The site considered here, on elongation factor 1-beta from Candidatus Lokiarchaeota, poses a problem of mixed chemistry. Hydrophobic side chains on its strands and loops lie close to a run of acidic residues, so a binder must cover nonpolar surface without depriving charged groups of partners. All structures and outcomes described here are computed, not measured.

The target sequence is: MTENKPKKKKGPKTLLGVFEIIPDDMEGLDELMEKIIKPTVEKADGIVETYRVQDIAFGAKKIIARIILKERDGGTQPLEDALMGLEEVQRAECSMVSIIS

The starting binder, a nanobody, is: QVQLQESGGGLVQAGGSLRLSCAASGSITRPIVMGWYRQAPGKQRELVAAITRSGSAKYANSVKGRFTISRDNAANTVYLQMNSLKPEDTAVYYCNVFASVGGGRPHLYWGQGTQVTVSS

Modelled complex:
């Protein structure tokens, strides 16, 4: 028994995505997050870690959400597409992705 | 190339009405927020009203109840109905649009302005 390779357990990597979401209604953003965006993320097997609201200009606001995902085919694009498909969301984009595990 | 074409300004007596319109043309594919600013001579530019694609609107306090913003998404056009006009509404009114060109990141675009003059 001269060769003893350690068995490397390889699971899917954990990703942190920074999503920038422009809502359709600039009022009630916490309700939008809780009732619409978080459930959509959870259907995609993701978790919203934190979020904040940033004023961009002229009454427009942006939600910046940190979303935890397991590595998957297409990366963050399927979740971006799901968020873009919501009638309550005008634009969604993942601006940064990091591997955190 | 983005073009914002404003129209509907002019001279009106106090108590009168005007309707401004602004059509966004060129490469704009999906305006996110459309709105109006105004600037009187010697004063700072101020937001008048803004509206999202679904029709959610915000107004400056000085115009609430008198002005109504609306938009036609199929025509990429925003309107400002201005009723009960006062001399202090006299200004150049600028259309502005927060929008993407060709699917890129959104930016702010400005019209050239249209003069509204309200005589006492």
């Amino acid at each position: 028994m001269t060769e003893n390779k350690p068995k490397k357990k390889k699971g899917p990597k954990t990703l942190l995505g920074v999503f920038e979401i422009i809502p359709d209604d600039m009022e009630g953003l916490d309700e939008l997050m809780e009732k619409i965006i978080k459930p959509t993320v959870e259907k995609a097997d993701g978790i919203v870690e934190t979020y904040r609201v940033q004023d961009i200009a002229f009454g427009a606001k942006k939600i910046i959400a940190r979303i935890i995902l397991k590595e998957r085919d297409g990366g963050t694009q399927p979740l971006e597409d799901a968020l873009m498909g919501l009638e309550e969301v005008q634009r969604a984009e993942c601006s940064m992705v990091s591997i955190i595990s | 190339q983005v073009q914002l074409q404003e129209s509907g300004g002019g001279l009106v007596q106090a108590g009168g009405s005007l309707r401004l319109s602004c059509a966004a043309s060129g490469s704009i594919t999906r305006p996110i927020v459309m709105g109006w600013y105004r600037q009187a001579p010697g004063k700072q530019r101020e937001l008048v009203a803004a509206i999202t694609r679904s029709g959610s609107a915000k107004y400056a306090n000085s115009v609430k109840g008198r002005f109504t913003i609306s938009r036609d998404n199929a025509a990429n056009t925003v309107y400002l109905q201005m009723n009960s006009l006062k001399p202090e509404d006299t200004a150049v009114y600028y259309c502005n649009v927060f929008a993407s060109v060709g699917g890129g990141r959104p930016h702010l675009y400005w019209g050239q302005g249209t003069q509204v003059t309200v005589s006492s």

Both chains are numbered sequentially, without antibody-specific numbering. Initially, CDR1 lies against the target's Ile22, Ala60 and Gln90, CDR2 meets Asp24 and Met26, and CDR3 reaches Glu20, Arg91 and Glu93, while framework and loop residues surround the target's Phe58. Each candidate carries two binder substitutions and is compared with the parent sequence, the best design so far.

The predicted effect of serine 56 to leucine with arginine 105 to glutamine is a reduction in binding. Ser56 only grazes the target's Asp25, whereas Arg105 forms salt bridges with its Glu20 and Glu93. Glutamine cannot preserve that charge pairing, but the candidate has no reliable pose from which to establish a cause.

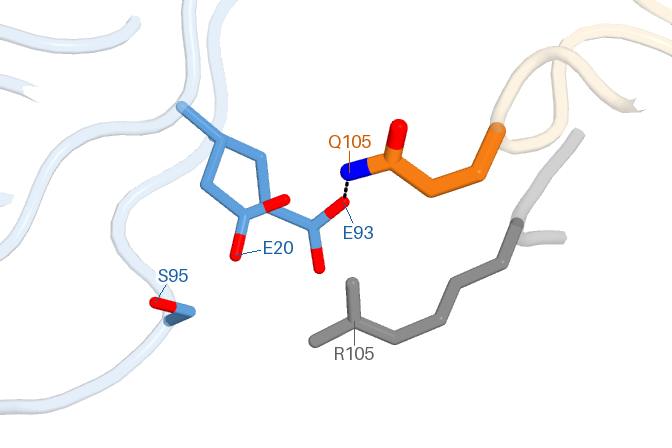
Arginine 105 to glutamine near the target's Glu20, Glu93 and Ser95, with the old side chain gray, the new one orange and target residues blue. These views use one predicted model apiece and draw its polar contacts as dashes; some don't hold up in repeat predictions, and the text doesn't count them.

For serine 54 to arginine with leucine 108 to phenylalanine, the modelled outcome is essentially no change. Position 54 exchanges contact with the target's Asp24 for a salt bridge and backbone hydrogen bond to Asp25. Phe108 extends the leucine's contact with target Phe58 to Ile56 and Ala57. These additions bring no net benefit, and the parent stands.

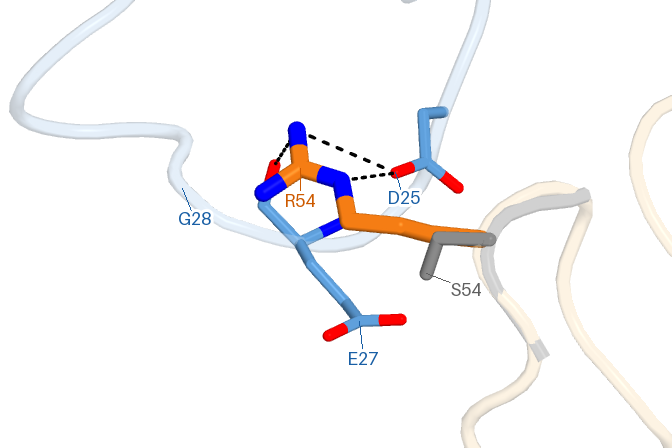
Serine 54 to arginine near the target's Asp25, Glu27 and Gly28, with the old binder laid onto the new pose.

Alanine 50 to valine with glycine 103 to glutamate is computed to be affinity-neutral. Valine rests on the target's Phe58 as alanine does, and the hydrogen bond from position 103 to target Arg91 survives, as suits a bond made through the backbone. Neither substitution is retained.

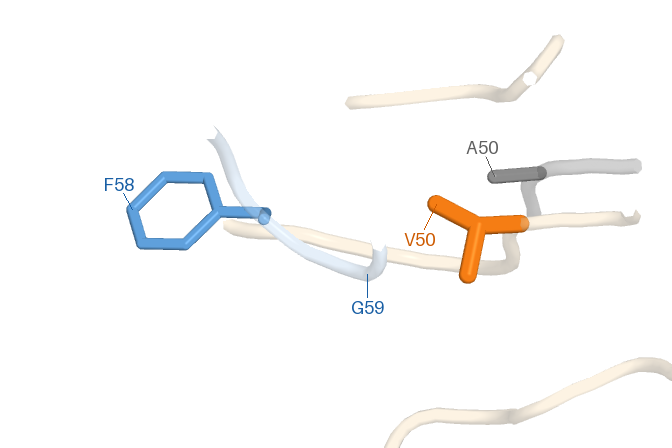
Alanine 50 to valine beside the target's Phe58 and Gly59.

After arginine 105 to tryptophan and leucine 108 to phenylalanine, the binder is expected to gain affinity. Two salt bridges give way to an indole lying across the target's Glu20, Ile22, Arg91 and Glu93, while Phe108 covers its Ile56, Ala57, Phe58 and Ala60. Broad surface burial plausibly outweighs exposed charge pairs, although the binder's Arg53 also gains contact with target Asp25. This candidate becomes the parent.

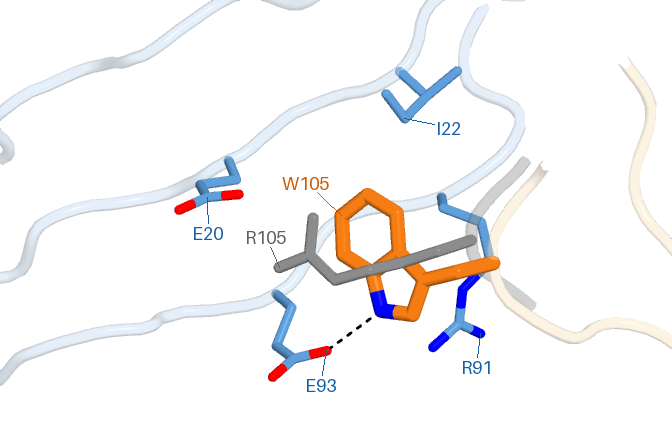
Arginine 105 to tryptophan among the target's Glu20, Ile22, Arg91 and Glu93, with the old binder laid onto the new pose.

Introduced together, arginine 30 to alanine and phenylalanine 98 to leucine severely compromise predicted affinity. In the parent, Arg30 pairs with the target's Asp24 and hydrogen-bonds to Gln90, while Phe98 sits against its Ile56 and Ala60. A charge and an aromatic ring disappear at once, and no dependable pose remains.

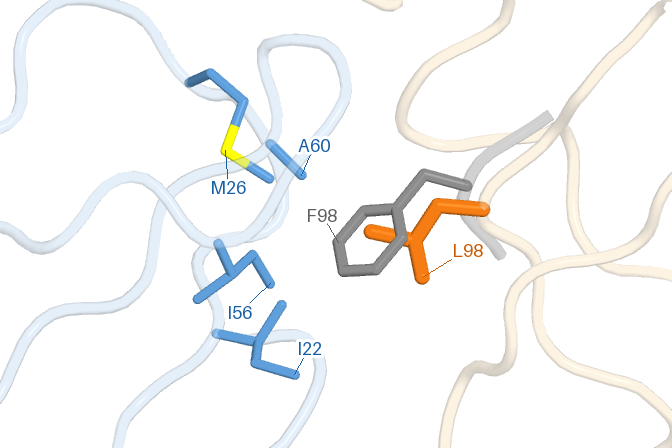
Phenylalanine 98 to leucine near the target's Ile22, Met26, Ile56 and Ala60.

The computed effect of valine 33 to serine with phenylalanine 98 to leucine is a large reduction in binding. Val33 contacts the target's Phe58 and Ala60, the latter shared with Phe98. Shrinking both side chains probably leaves this hydrophobic patch underfilled, though the model cannot place the candidate with certainty.

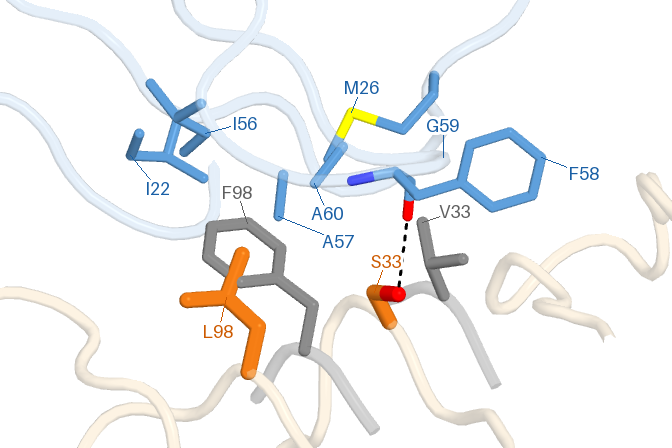
Valine 33 to serine and phenylalanine 98 to leucine beside the target's Ile56, Phe58 and Ala60.

With arginine 30 to isoleucine and phenylalanine 98 to leucine, the predicted outcome is a heavy loss, again without a settled pose. Isoleucine cannot reproduce the salt bridge to target Asp24, but the recurrence of Leu98 points increasingly to the missing ring.

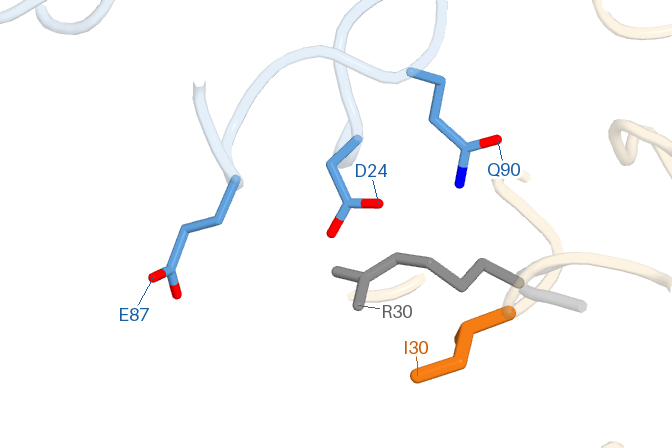
Arginine 30 to isoleucine near the target's Asp24, Glu87 and Gln90, with the variant laid onto the earlier pose.

Threonine 52 to lysine with tryptophan 105 to tyrosine is modelled as strongly affinity-reducing. Thr52 lies at the edge of the target's Asp25, Met26 and Glu27, where a long lysine may not fit despite its complementary charge. Tyrosine also offers less surface than tryptophan. With the pose uncertain, these explanations cannot be separated.

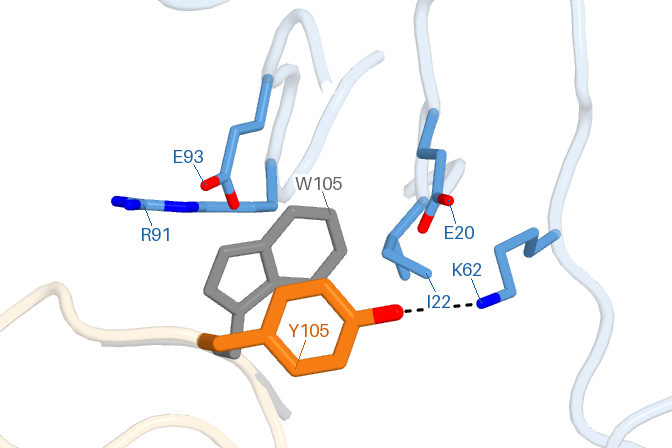
Tryptophan 105 to tyrosine near the target's Glu20, Ile22, Arg91 and Glu93.

After arginine 53 to asparagine and phenylalanine 98 to leucine, the binder is expected to lose much of its affinity, and its placement is unresolved. Arg53 lies along the target's Asp24 and Asp25, forming a salt bridge with Asp24 that asparagine cannot make. Every candidate containing Leu98 fares poorly, although none tests it alone.

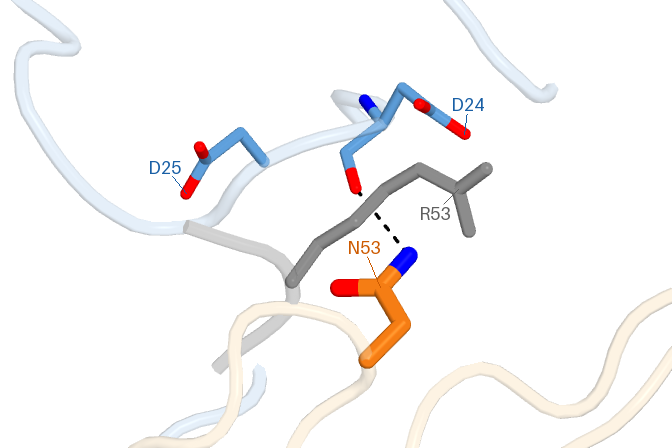
Arginine 53 to asparagine beside the target's Asp24 and Asp25.

Valine 33 to isoleucine with serine 56 to glycine gives an improved predicted affinity. Ile33 keeps the target's Ala60 and trades Phe58 for Met26 and Gly59, while Gly56 surrenders a hydrogen bond to its Glu27. The binder's Phe98 now reaches target Met26, and its Ser100 bonds to target Gln90. Better nonpolar filling may explain the gain, and both substitutions enter the parent.

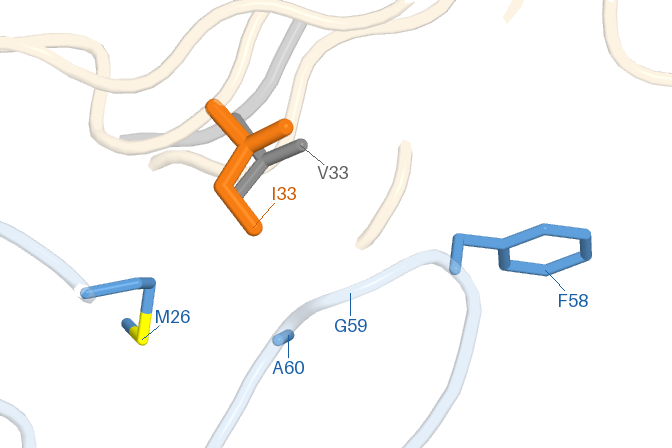
Valine 33 to isoleucine among the target's Met26, Phe58, Gly59 and Ala60.

The modelled effect of arginine 30 to isoleucine with glycine 56 to glutamate is neutral. Ile30 abandons the arginine's salt bridge to target Asp24 and its hydrogen bonds to Glu87, Val89 and Gln90, while Glu56 settles against target Glu27. The contacts do not explain this parity, but Arg30 appears dispensable in this context. The parent is kept.

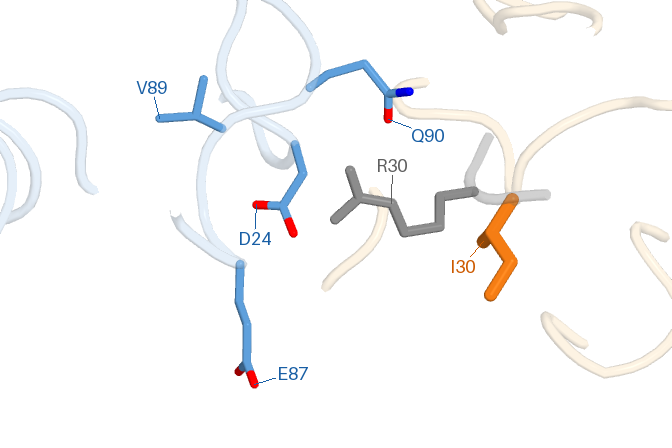
Arginine 30 to isoleucine near the target's Asp24, Glu87, Val89 and Gln90.

For isoleucine 32 to serine with serine 54 to arginine, the computed outcome is a loss. Ile32 rests on the target's Met26 and Gln90, which serine only skims. Arg54 replaces a side-chain hydrogen bond to target Asp25 with a salt bridge. Since Arg54 was tolerated earlier, the short serine is the likelier cause.

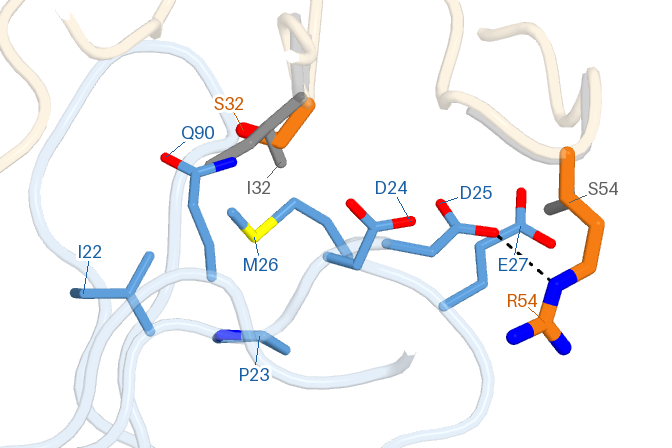
Isoleucine 32 to serine and serine 54 to arginine near the target's Asp25, Met26 and Gln90.

Serine 54 to lysine with tryptophan 105 to arginine is predicted to be sharply affinity-reducing. Lys54 loses the hydrogen bonds to target Asp25 and contacts Asp24 instead. Arg105 regains a salt bridge to target Glu93 but gives up the ring's coverage of Glu20, Ile22 and Arg91. Added positive charge apparently cannot replace close fit.

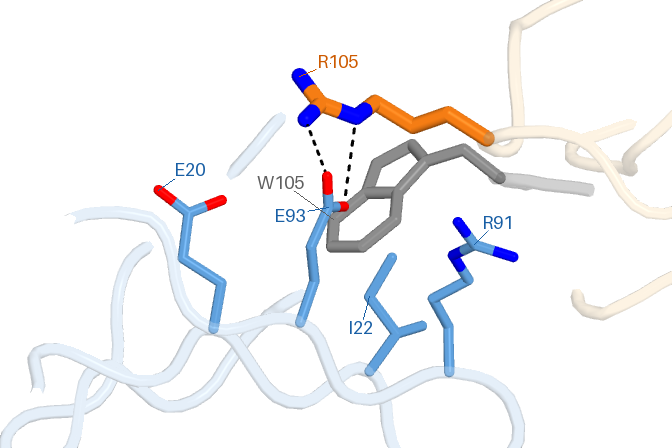
Tryptophan 105 to arginine among the target's Glu20, Ile22, Arg91 and Glu93.

After isoleucine 32 to phenylalanine and isoleucine 33 to methionine, expected affinity falls far below that of the parent. Both isoleucines contact the target's Met26. Their replacements remain hydrophobic, suggesting a problem of bulk or shape, although no credible pose is available to confirm crowding.

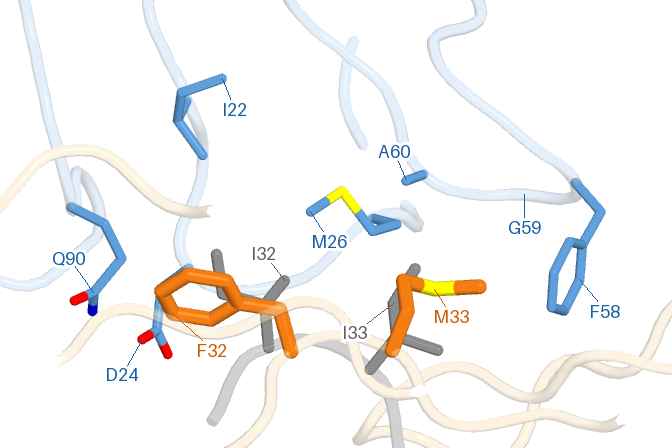
Isoleucine 32 to phenylalanine and isoleucine 33 to methionine near the target's Met26, Ala60 and Gln90.

Introducing isoleucine 33 to alanine and arginine 53 to proline greatly compromises modelled affinity and leaves the complex ill-defined. Alanine removes most of the side chain facing the target's Met26, Gly59 and Ala60. Proline eliminates the salt bridge to target Asp24 and may distort CDR2.

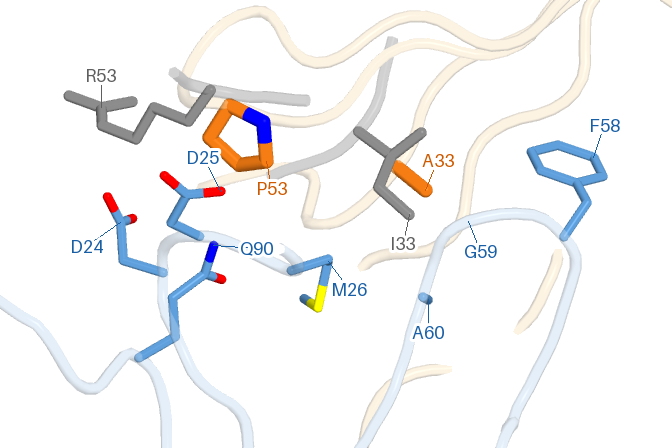
Isoleucine 33 to alanine and arginine 53 to proline near the target's Asp24, Asp25, Met26 and Ala60.

The predicted effect of arginine 53 to tyrosine with proline 106 to tyrosine is a steep reduction in binding. The charge facing target Asp24 is again removed, along with a rigid proline that fits against the target's Ile22 and Arg91. Either could matter, and the pose is too uncertain to decide.

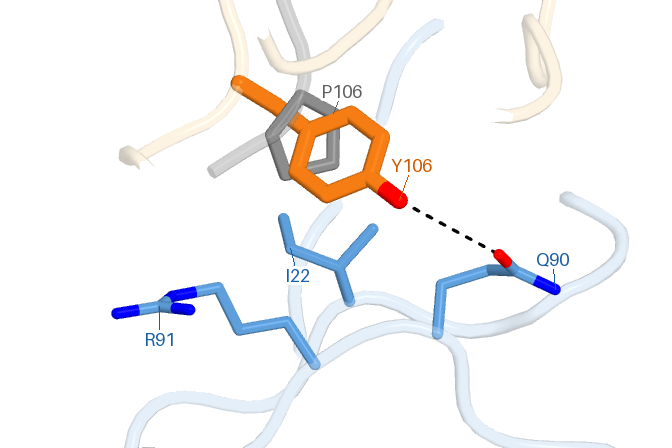
Proline 106 to tyrosine beside the target's Ile22, Gln90 and Arg91.

With isoleucine 32 to asparagine and tryptophan 105 to tyrosine, the computed outcome is an improvement. Asn32 retains contact with the target's Met26 and adds hydrogen bonds to its Pro23 backbone and Gln90, so the amide seems to reach partners that serine could not. Tyr105 covers only target Ile22, which the binder's Phe98 now also touches. Both substitutions are carried forward, and tyrosine's acceptability here casts suspicion on Lys52 in their earlier pairing.

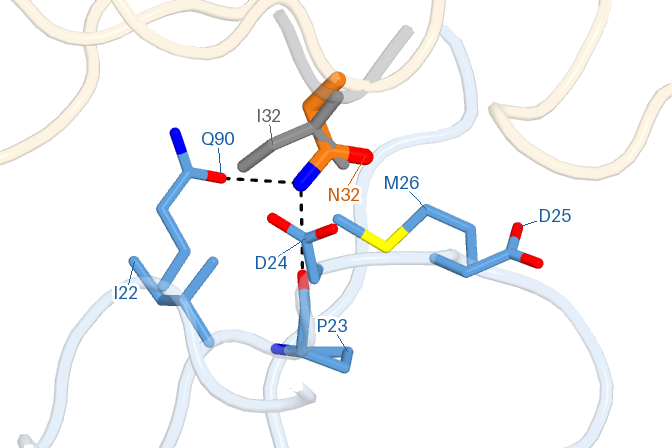
Isoleucine 32 to asparagine near the target's Pro23, Met26 and Gln90.

Arginine 53 to glutamate with glycine 103 to aspartate is modelled as severely affinity-reducing, with no trustworthy pose. Gly103 scarcely meets the target's Arg91, and an acid was tolerated there before. The more probable cause is Glu53, which would face the like-charged Asp24 and Asp25 of the target.

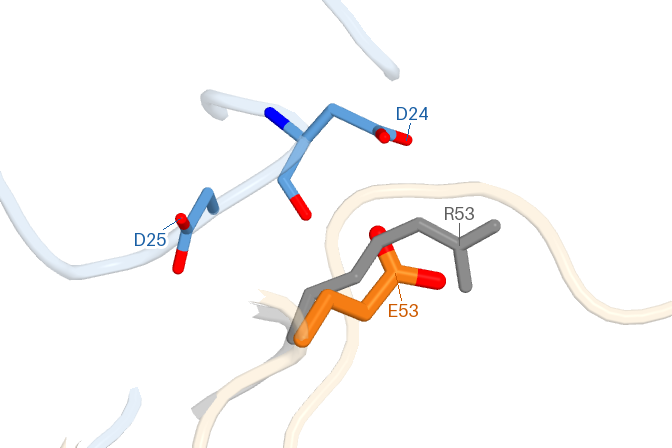
Arginine 53 to glutamate beside the target's Asp24 and Asp25, with the variant laid onto the earlier pose.

After arginine 30 to alanine and isoleucine 33 to asparagine, the binder is expected to show a large loss in affinity. Ala30 touches target Asp24 without a salt bridge, and Asn33 leaves the target's Gly59 and Ala60 for Met26. The neighbouring Asn32 loses both hydrogen bonds. Given the earlier tolerance of Ile30, polarity at position 33 is the stronger suspect.

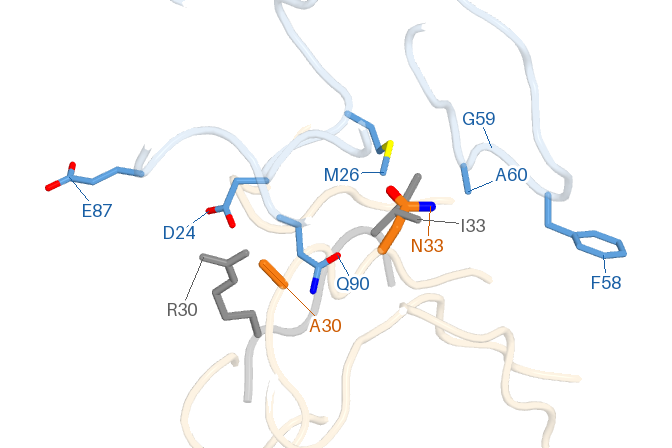
Arginine 30 to alanine and isoleucine 33 to asparagine near the target's Asp24, Met26, Gly59 and Ala60.

The best design overall thus differs from the start by Asn32, Ile33, Gly56, Tyr105 and Phe108. It is predicted to bind far better, with a confidently modelled interface.

Its sequence is: QVQLQESGGGLVQAGGSLRLSCAASGSITRPNIMGWYRQAPGKQRELVAAITRSGGAKYANSVKGRFTISRDNAANTVYLQMNSLKPEDTAVYYCNVFASVGGGYPHFYWGQGTQVTVSS

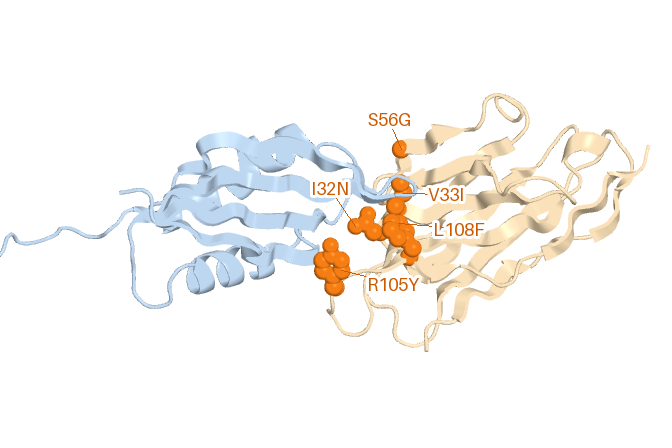
The whole final complex, with the target pale blue, the binder pale orange and side chains that differ from the start as orange spheres.

Although no substitution is tested alone, the predictions favor a closely fitted hydrophobic centre. The binder's Ile33 and Phe98 cover the target's Ala60 and its surroundings, while Tyr37, Phe108 and Trp110 enclose the target's Phe58. An aromatic residue at 105 and proline at 106 suit the surface around target Ile22. At the polar margin, the favored arrangement is Asn32 bonding to the target's Pro23 and Gln90, Arg53 pairing with its Asp24, and the small hydroxyl side chains of Thr52 and Ser54 meeting its Asp25 and Glu27. Positions 30, 50, 56 and 103 appear more permissive. The predictions argue against leucine at 98, small or polar residues at 33, serine or phenylalanine at 32, any tested replacement of Arg53, and adding lysines simply because the target is acidic.